Scientist: The target is cytidylate kinase from Bacillota: MKYQYITIEREFGSGGTRIGELLAKECKMPCYGREILECVARKYDISVEQIEQYEEGVTNSFLYTVFVMSKAQSGDMNMLSDEGKVYLAEQAAIQSLAQNGSAVFMGHCASEALKDCKGVVKVFIHADDAFKQKRIQEDYQISPNRMEFLRKKYDKKRANYYRANTMKRWDDYRNYDIVLNSGELGIEGCVKVLKGLLV

The starting minibinder is: SKPTLEDMKKEFYNVAKMIFDELKDPRDEAELVKEGSKEIFKDYKPVISEELKERLKELVNDMYKNPLKYTKETFLKQLKEILK

The predicted pose of the binder on its target:
């Protein structure tokens, strides 16, 4: 069976975003990154009540069901944190975008949004610090020491967001179908591997 | 030796560029650009004019409040004008 969807979680500086973009371009499919939050703002630029109403219409979401059940112990849906509401809206947006056809999804816990869908490859992309530092210096002309704080802050923020909403470690290899070392394989090498999996 | 103000301007521009290339999430981009501004300019107090400081703060805070208003291209264009 060939795959239709690739989700990419990646370390800052690994080139994972570039890999997803090149893959999508070569396969002539969309690469959804910022479009996920744009979809939320466009289709769900509505009150919390309307977002909850949309989530009820997508009743088979295991994550939504678990989240709703956990909140039932603490009272009504108005006790959801802003982060939890954004997560639910993003998950619903990812599932909605998947209905448009084959796609690459960059981050946003898309691996969890599509975990029960068929034809999905869940990818994590990492690289050694040396590779990331080289990209920072050579491709962007930034002192790596300047970016180290920001790089680690982003990765920690992603890891915390993922854990808080999925109860899983962001960088646990067991969450993914493929873990790629872009520092060793190179960006084009990773694209070639992933391209071979799509229909 | 210490980086010049021009070195720090260039570096912040490139930091913003990399953040937009890497994150692809408007909320994360806005937050990290704001943090990057703080990190790069924290040790360069006497050289930054109040005018430059206010213009940077206005742009960065507007992006923080309205992340979907800005793309890589529109943000970097405005930033370049401020950093001239």

Colleague: Every structure and outcome here reflects how a prediction model sees the interface, and none is a laboratory measurement.

Scientist: What happens with E11D+M18R+L23V+L32E in the binder?

Colleague: In the first helix, E11 pairs with the target's R146, M18 nestles among its F12, I136, Y140 and I142, and L23 lies against its F12 and Y154, as does L32 from the second helix. The design ranks far lower than the start, which remains the baseline. No reliable complex emerges. Putting charges at 18 and 32, against largely nonpolar surfaces, is a plausible cause.

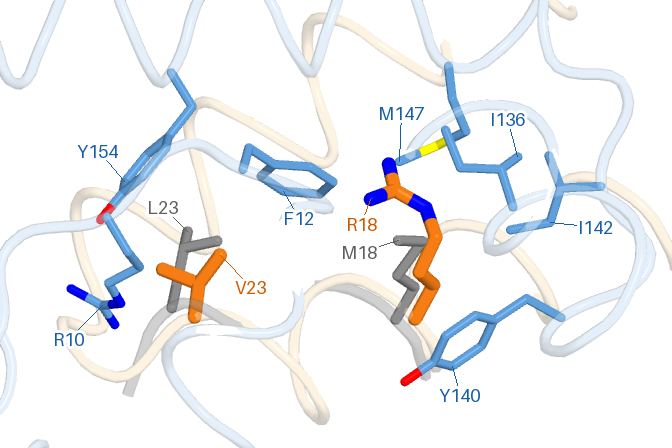
M18R and L23V overlaid on the earlier pose near target F12, Y140 and Y154, with old side chains gray, new ones orange and target residues blue. The close-ups each come from a single predicted structure, whose polar contacts are dashed; the description keeps to bonds found in a majority of the models.

Scientist: And D7E+M18L+K24G+K80E?

Colleague: D7 and K80 make no lasting contact. Besides M18 in its hydrophobic patch, this involves K24, in the loop between the first two helices, which touches the target's T17 and G33 and pairs with its E21. Computed binding drops sharply. L18 reaches the same partners as methionine, but G24 keeps only a backbone hydrogen bond to target R34. Losing the lysine side chain and loosening the loop may explain the drop.

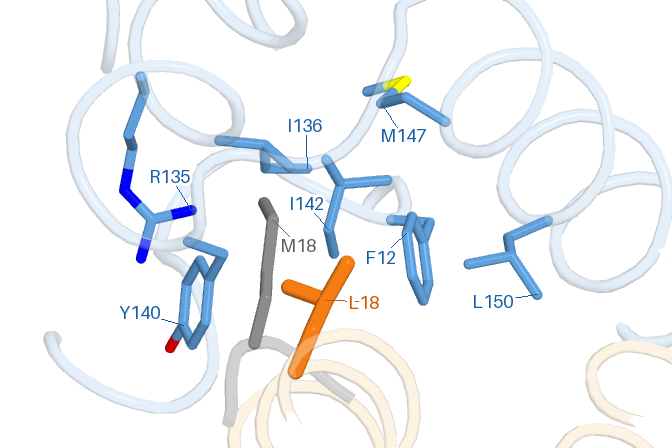
M18L among target F12, I136, Y140 and I142.

Scientist: How about L32E+E39V, both in the second helix?

Colleague: L32 rests on the target's F12 and Y154, while E39 only grazes its R146 and F149. This ranks far below the baseline, and the model cannot place the binder with confidence. I suspect the cost of burying a carboxylate against aromatic rings, though valine is also a poor helix former.

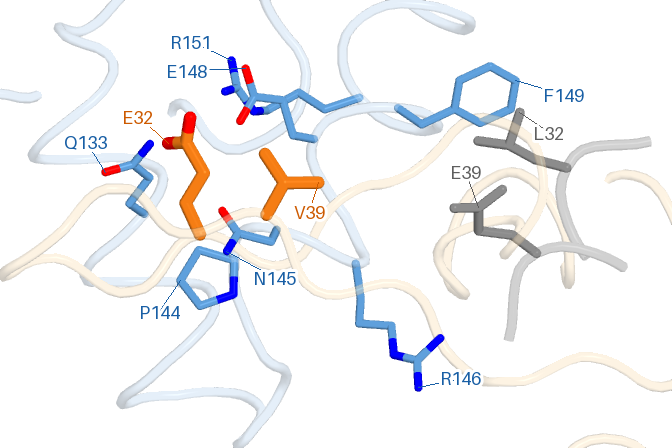
The L32E+E39V design overlaid on the earlier pose, near target R146 and F149.

Scientist: What does D25E+L32P do?

Colleague: D25, in the loop, hydrogen-bonds to the target's H108 and sits near the like charge of its E90. L32 is that same contact with the aromatic rings. Computed binding falls steeply, leaving no trustworthy pose. Proline lacks the backbone NH a helix needs, so it probably distorts this one.

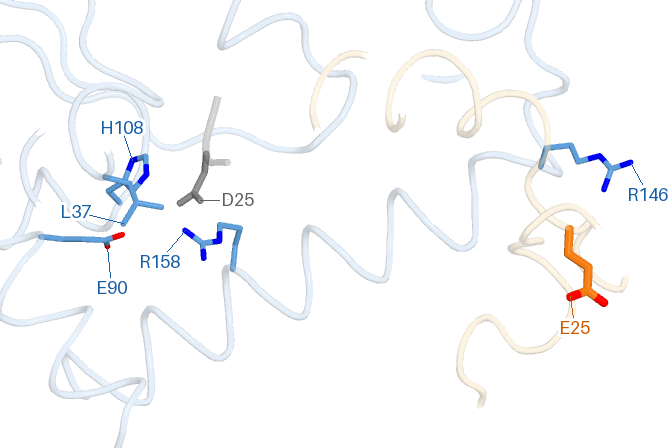
D25E overlaid on the earlier pose, near target E90, H108 and R158.

Scientist: Take E29P+E39M+E54Q+M63N. What do those residues touch?

Colleague: E29 forms a salt bridge with target R34, E39 is marginal, and E54 and M63 in the third helix have no steady partner. The design ranks much lower, without a dependable complex. Proline cannot make that salt bridge and may strain the second helix, while M63N could disturb the binder's own packing.

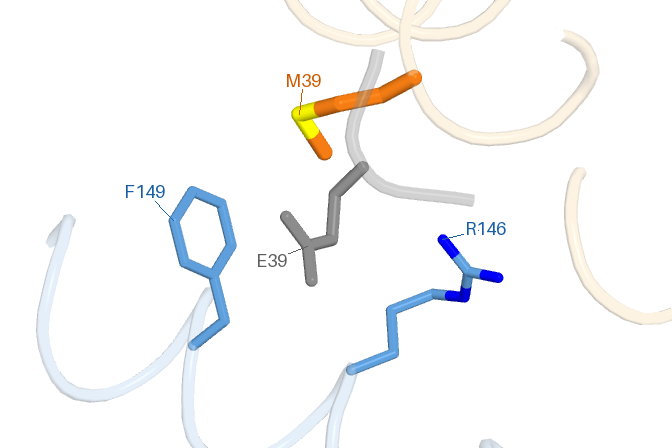
E39M beside target R146 and F149.

Scientist: What about K24H+D25N, side by side in the loop?

Colleague: K24 has its salt bridge to target E21, and D25 its hydrogen bond to target H108. Computed binding is essentially unchanged, so the baseline stays. H24 still touches the target's T17 and G33 and now hydrogen-bonds to E21. N25 leans on H108 without the hydrogen bond, but also without a charge facing E90. These polar replacements seem to preserve enough of the loop's fit.

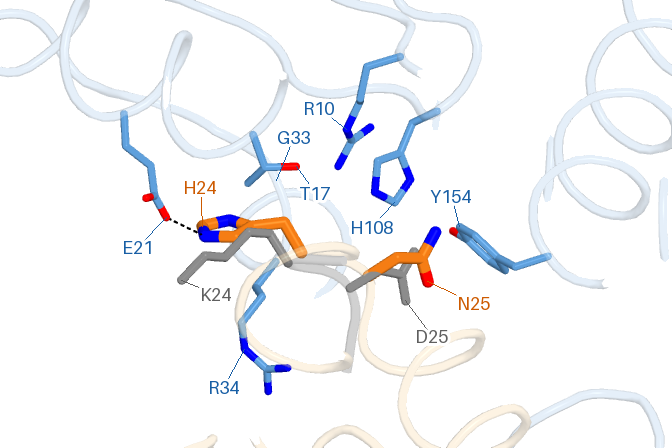
K24H and D25N near target T17, E21, R34 and H108.

Scientist: How does L23A+V33I fare?

Colleague: L23 ends the first helix, touching the target's F12 and Y154, with a backbone hydrogen bond to its R10. V33 has no regular target contact. Computed binding goes up greatly, and this becomes the baseline. A23 keeps R10 and Y154 but gives up F12. The binder's L32 shifts from F12 toward target K153, and its D43 gains a salt bridge to R146, although its E35 loses one to K153. A smaller residue at 23 may let the helices settle better, or I33 may improve internal packing.

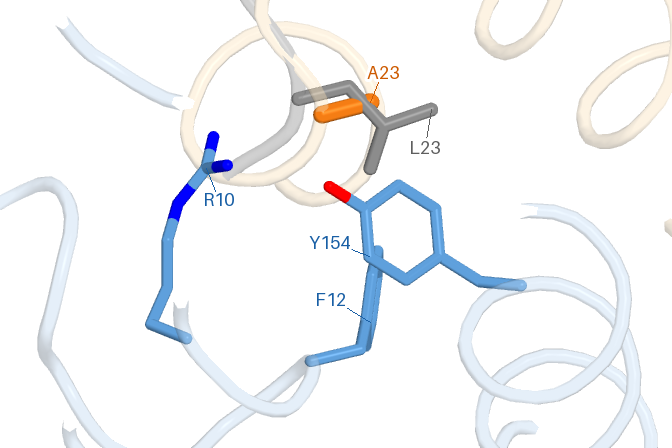
L23A beside target R10, F12 and Y154.

Scientist: From that baseline, what about E22K+R27Y?

Colleague: E22 pairs with the target's R135, touches F12, and hydrogen-bonds to the backbone of G13, while its own backbone binds R10 and T17. R27, early in the second helix, lies on target L37 and pairs with E90. The design ranks far lower and has no convincing pose. Both salt bridges become impossible, and lysine would bring a positive charge to a site that looks suited to an anion.

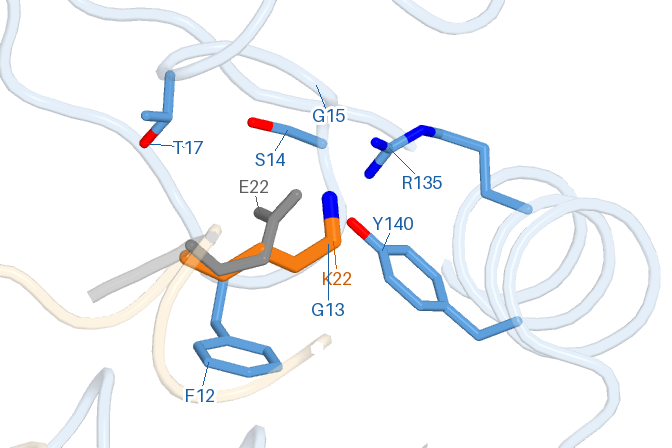
E22K overlaid on the earlier pose, near target F12, G13, T17 and R135.

Scientist: And D21I+E22M+D43E+L68A?

Colleague: Alongside E22 and its polar network, D21 hydrogen-bonds to target Y140, D43 pairs with R146, and L68, in a later loop, covers the target's L37 and E38. Computed binding goes down heavily, and the placement is uncertain. Nonpolar side chains at 21 and 22 cannot replace those polar bonds, which is one likely cost.

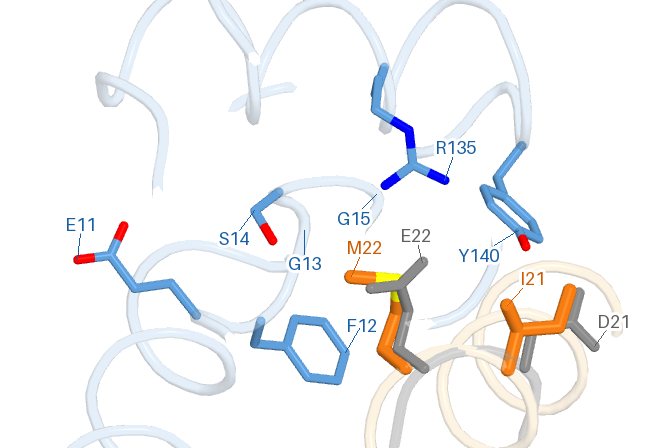
E22M and D21I overlaid on the earlier pose, near target G13, R135 and Y140.

Scientist: What comes of E22L+G36Q?

Colleague: E22 is the partner of target R135, and G36, in the second helix, just brushes target L150. This one lands far lower in the ranking. L22 keeps the backbone bonds and F12 but loses G13 and R135. Q36 reaches L150 and hydrogen-bonds to R146, while the binder's D43 loses its bridge to that arginine. The missing carboxylate at 22 is a likely culprit, though glutamine may also crowd the interface.

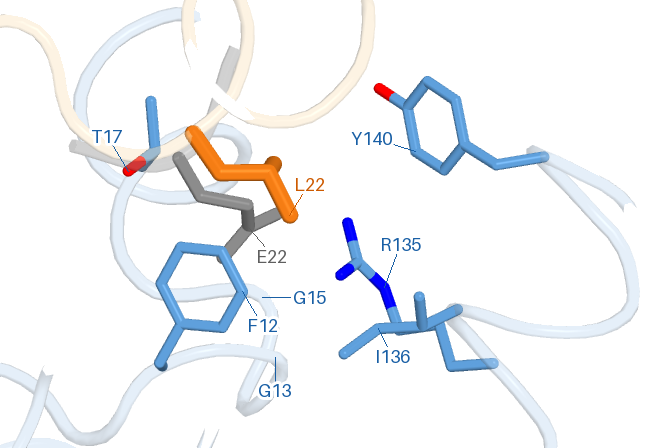
E22L near target F12, G13, T17 and R135.

Scientist: Suppose the changes are A23L+E29P.

Colleague: A23 touches target Y154 and bonds to R10 through its backbone, and E29 pairs with target R34. Computed binding is much lower. The restored leucine regains F12 but loses the R10 bond, P29 has no steady partner, and the binder's D25 loses a salt bridge to R158. That fits a preference for alanine at 23, but the proline prevents a clean comparison.

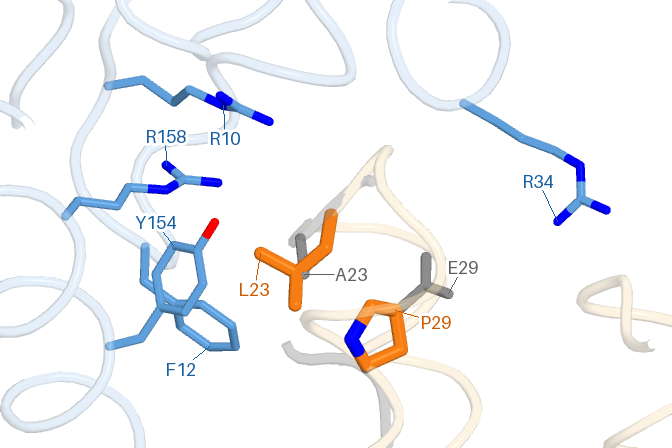
A23L and E29P near target R10, F12, R34 and Y154.

Scientist: What about E11D+E35S+K57Q+K69D?

Colleague: E11 lies against target R146 and pairs with it, E35 touches target K153, and neither binder lysine has a lasting contact. The design ranks higher and takes over as the baseline. D11 retains the salt bridge, S35 touches both F149 and K153, and Q57 and D69 still have no steady partners. Serine may fit that surface more closely, and removing lysines may suit the target's many nearby positive charges, but no single change can be credited.

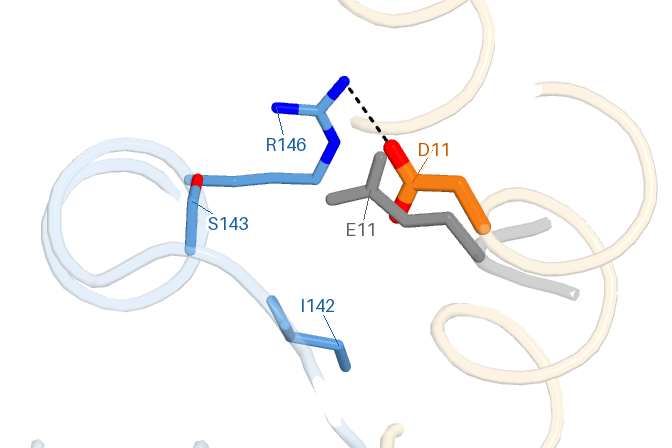
E11D near target I142, S143 and R146.

Scientist: On that baseline, how does M18K+K24Q+D25E+D43E do?

Colleague: M18 fills the hydrophobic patch around target F12, K24 pairs with target E21, D25 engages H108 and R158, and D43 pairs with R146. Computed binding plunges, with no credible pose. As with arginine earlier, a charge at 18 probably suits that patch poorly, though the loop changes could contribute.

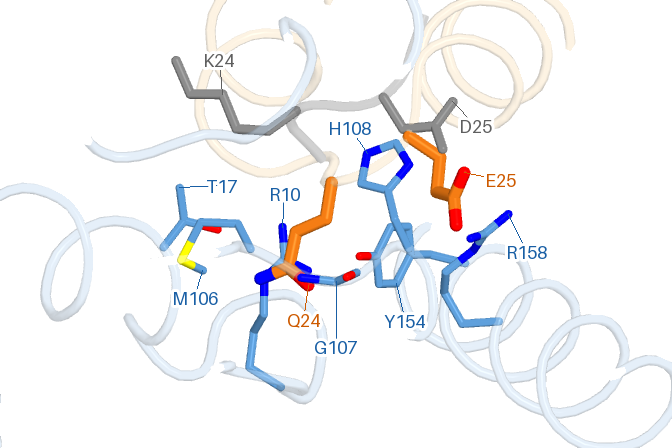
K24Q and D25E overlaid on the earlier pose, near target T17, H108 and R158.

Scientist: And D25T+R27Y?

Colleague: D25 bonds to the target's H108 and R158, while R27 meets its L37 and E90. The design ranks far lower. T25 merely rests on H108, and Y27 turns to the target's I51, E52 and E55. Backbone bonds from binder E22 to R10 and from K24 to R34 disappear too, suggesting that the tyrosine's new contacts cannot make up for a displaced loop.

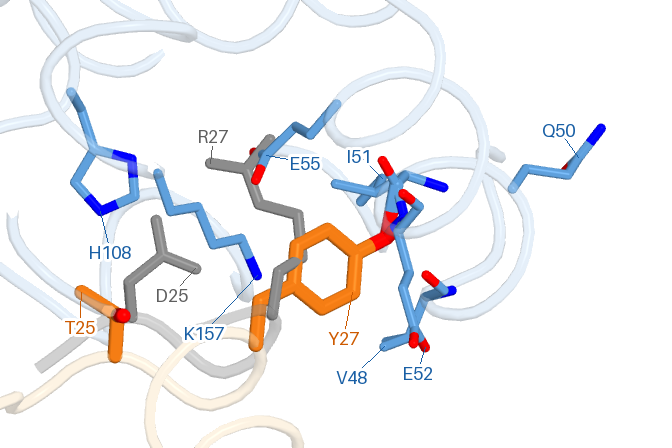
R27Y and D25T with target I51, E52, E55 and H108.

Scientist: What happens with D11I+N14L+R27W+S35D?

Colleague: D11 and R27 form salt bridges with target R146 and E90, N14 hydrogen-bonds to the backbone of target Y140, and S35 touches F149 and K153. Computed binding goes far down, and no pose is well supported. Hydrophobic replacements at 11, 14 and 27 cannot reproduce that polar network, which may be the reason.

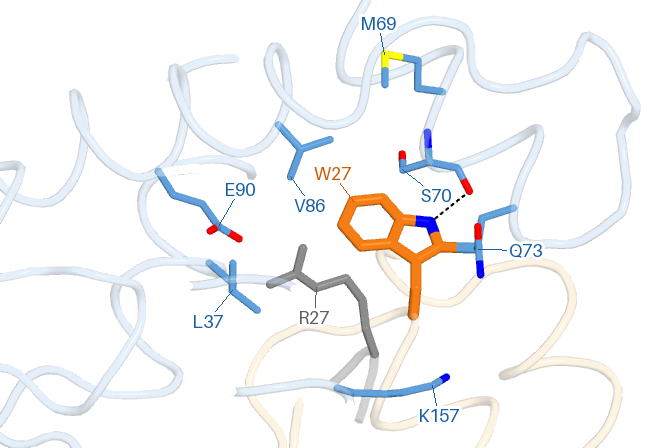
R27W near target L37, V86 and E90.

Scientist: How about D11L+E22R+E39P+L68M?

Colleague: D11 and E22 pair with the target's R146 and R135, E39 rests on its F149, and L68 on its L37 and E38. This ranks far beneath the baseline, with the binder's position unresolved. Arginine at 22 would be expected to repel R135, and proline could break the second helix.

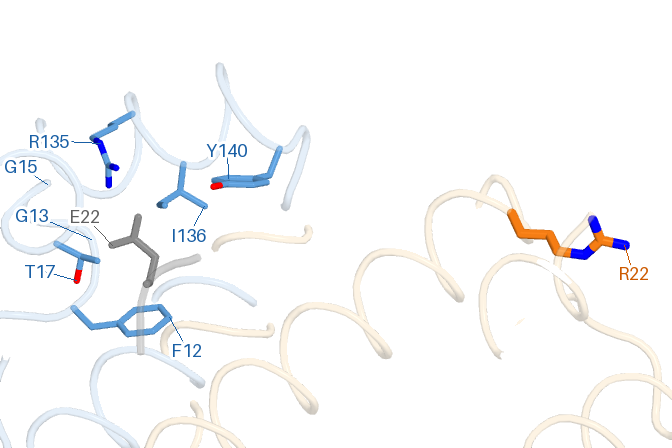
E22R overlaid on the earlier pose, near target G13, T17 and R135.

Scientist: And D25T+E29D?

Colleague: D25 holds the target's H108 and R158, and E29 its R34. Computed binding goes down. T25 again only touches H108, and D29 loses the salt bridge, perhaps because it is too short. The same backbone bonds to R10 and R34 vanish as with D25T+R27Y, hinting that threonine unsettles the loop, whereas asparagine was tolerated in the starting design.

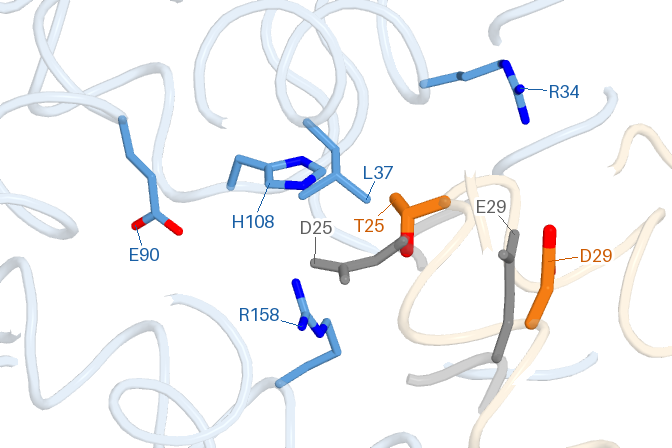
D25T and E29D near target R34, H108 and R158.

Scientist: What does N14E+S35K give?

Colleague: N14 lies on target Y140 and bonds to its backbone, while S35 sits against F149 and K153. The design ranks much lower. E14 trades Y140 for Q141, K35 puts a positive charge beside K153, and the binder's E22 loses its bonds to R10 and G13. Repulsion and the loss of asparagine's hydrogen bond may together shift the binder.

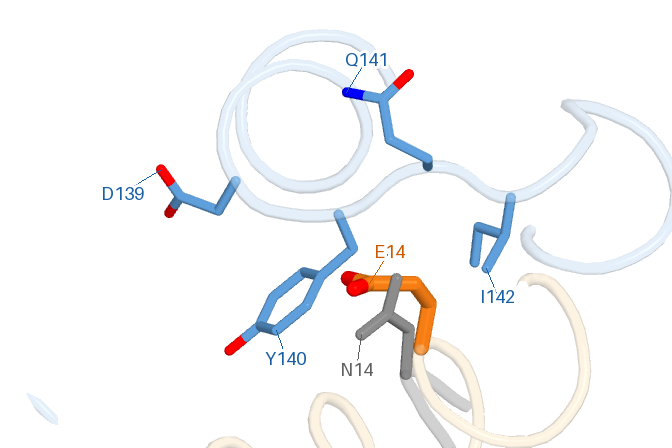
N14E near target Y140, Q141 and I142.

Scientist: Which design is best overall?

Colleague: The one carrying L23A+V33I and E11D+E35S+K57Q+K69D. It ranks far higher than the start and has a confidently predicted interface.

Its sequence is: SKPTLEDMKKDFYNVAKMIFDEAKDPRDEAELIKSGSKEIFKDYKPVISEELKERLQELVNDMYKNPLDYTKETFLKQLKEILK

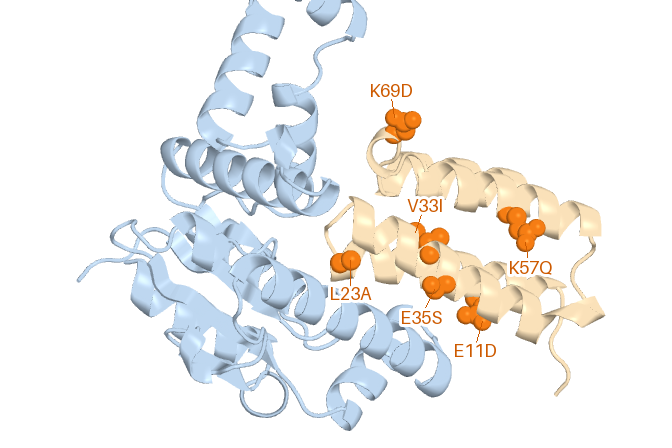
The whole final complex, with the target pale blue, the binder pale orange and side chains that differ from the start as orange spheres.

Scientist: So what does this target want from a binder?

Colleague: The predictions favor a nonpolar center surrounded by matched polar groups, though changes always came in combination, so each preference is an inference. In the binder, M18 covers the target's F12, I136, Y140 and I142, and L32 its L150, K153 and Y154. N14 and D21 hydrogen-bond to Y140, and small residues at 23 and 35 accompany the higher rankings.

Glutamate at 22 looks especially important, meeting target R135 and the G13 backbone, since every design replacing it ranks far lower. Acids at binder positions 11, 28, 29, 31 and 43 face the target's R146, R158, R34 and K157, while binder K24 and R27 answer its E21 and E90. The loop does well with lysine and aspartate at 24 and 25, and tolerated histidine and asparagine there in the starting design.

The predictions argue against charges at 18 or 32, positive charges at 22 or 35, glycine at 24, threonine at 25, aromatic rings at 27, and proline substitutions within the second helix.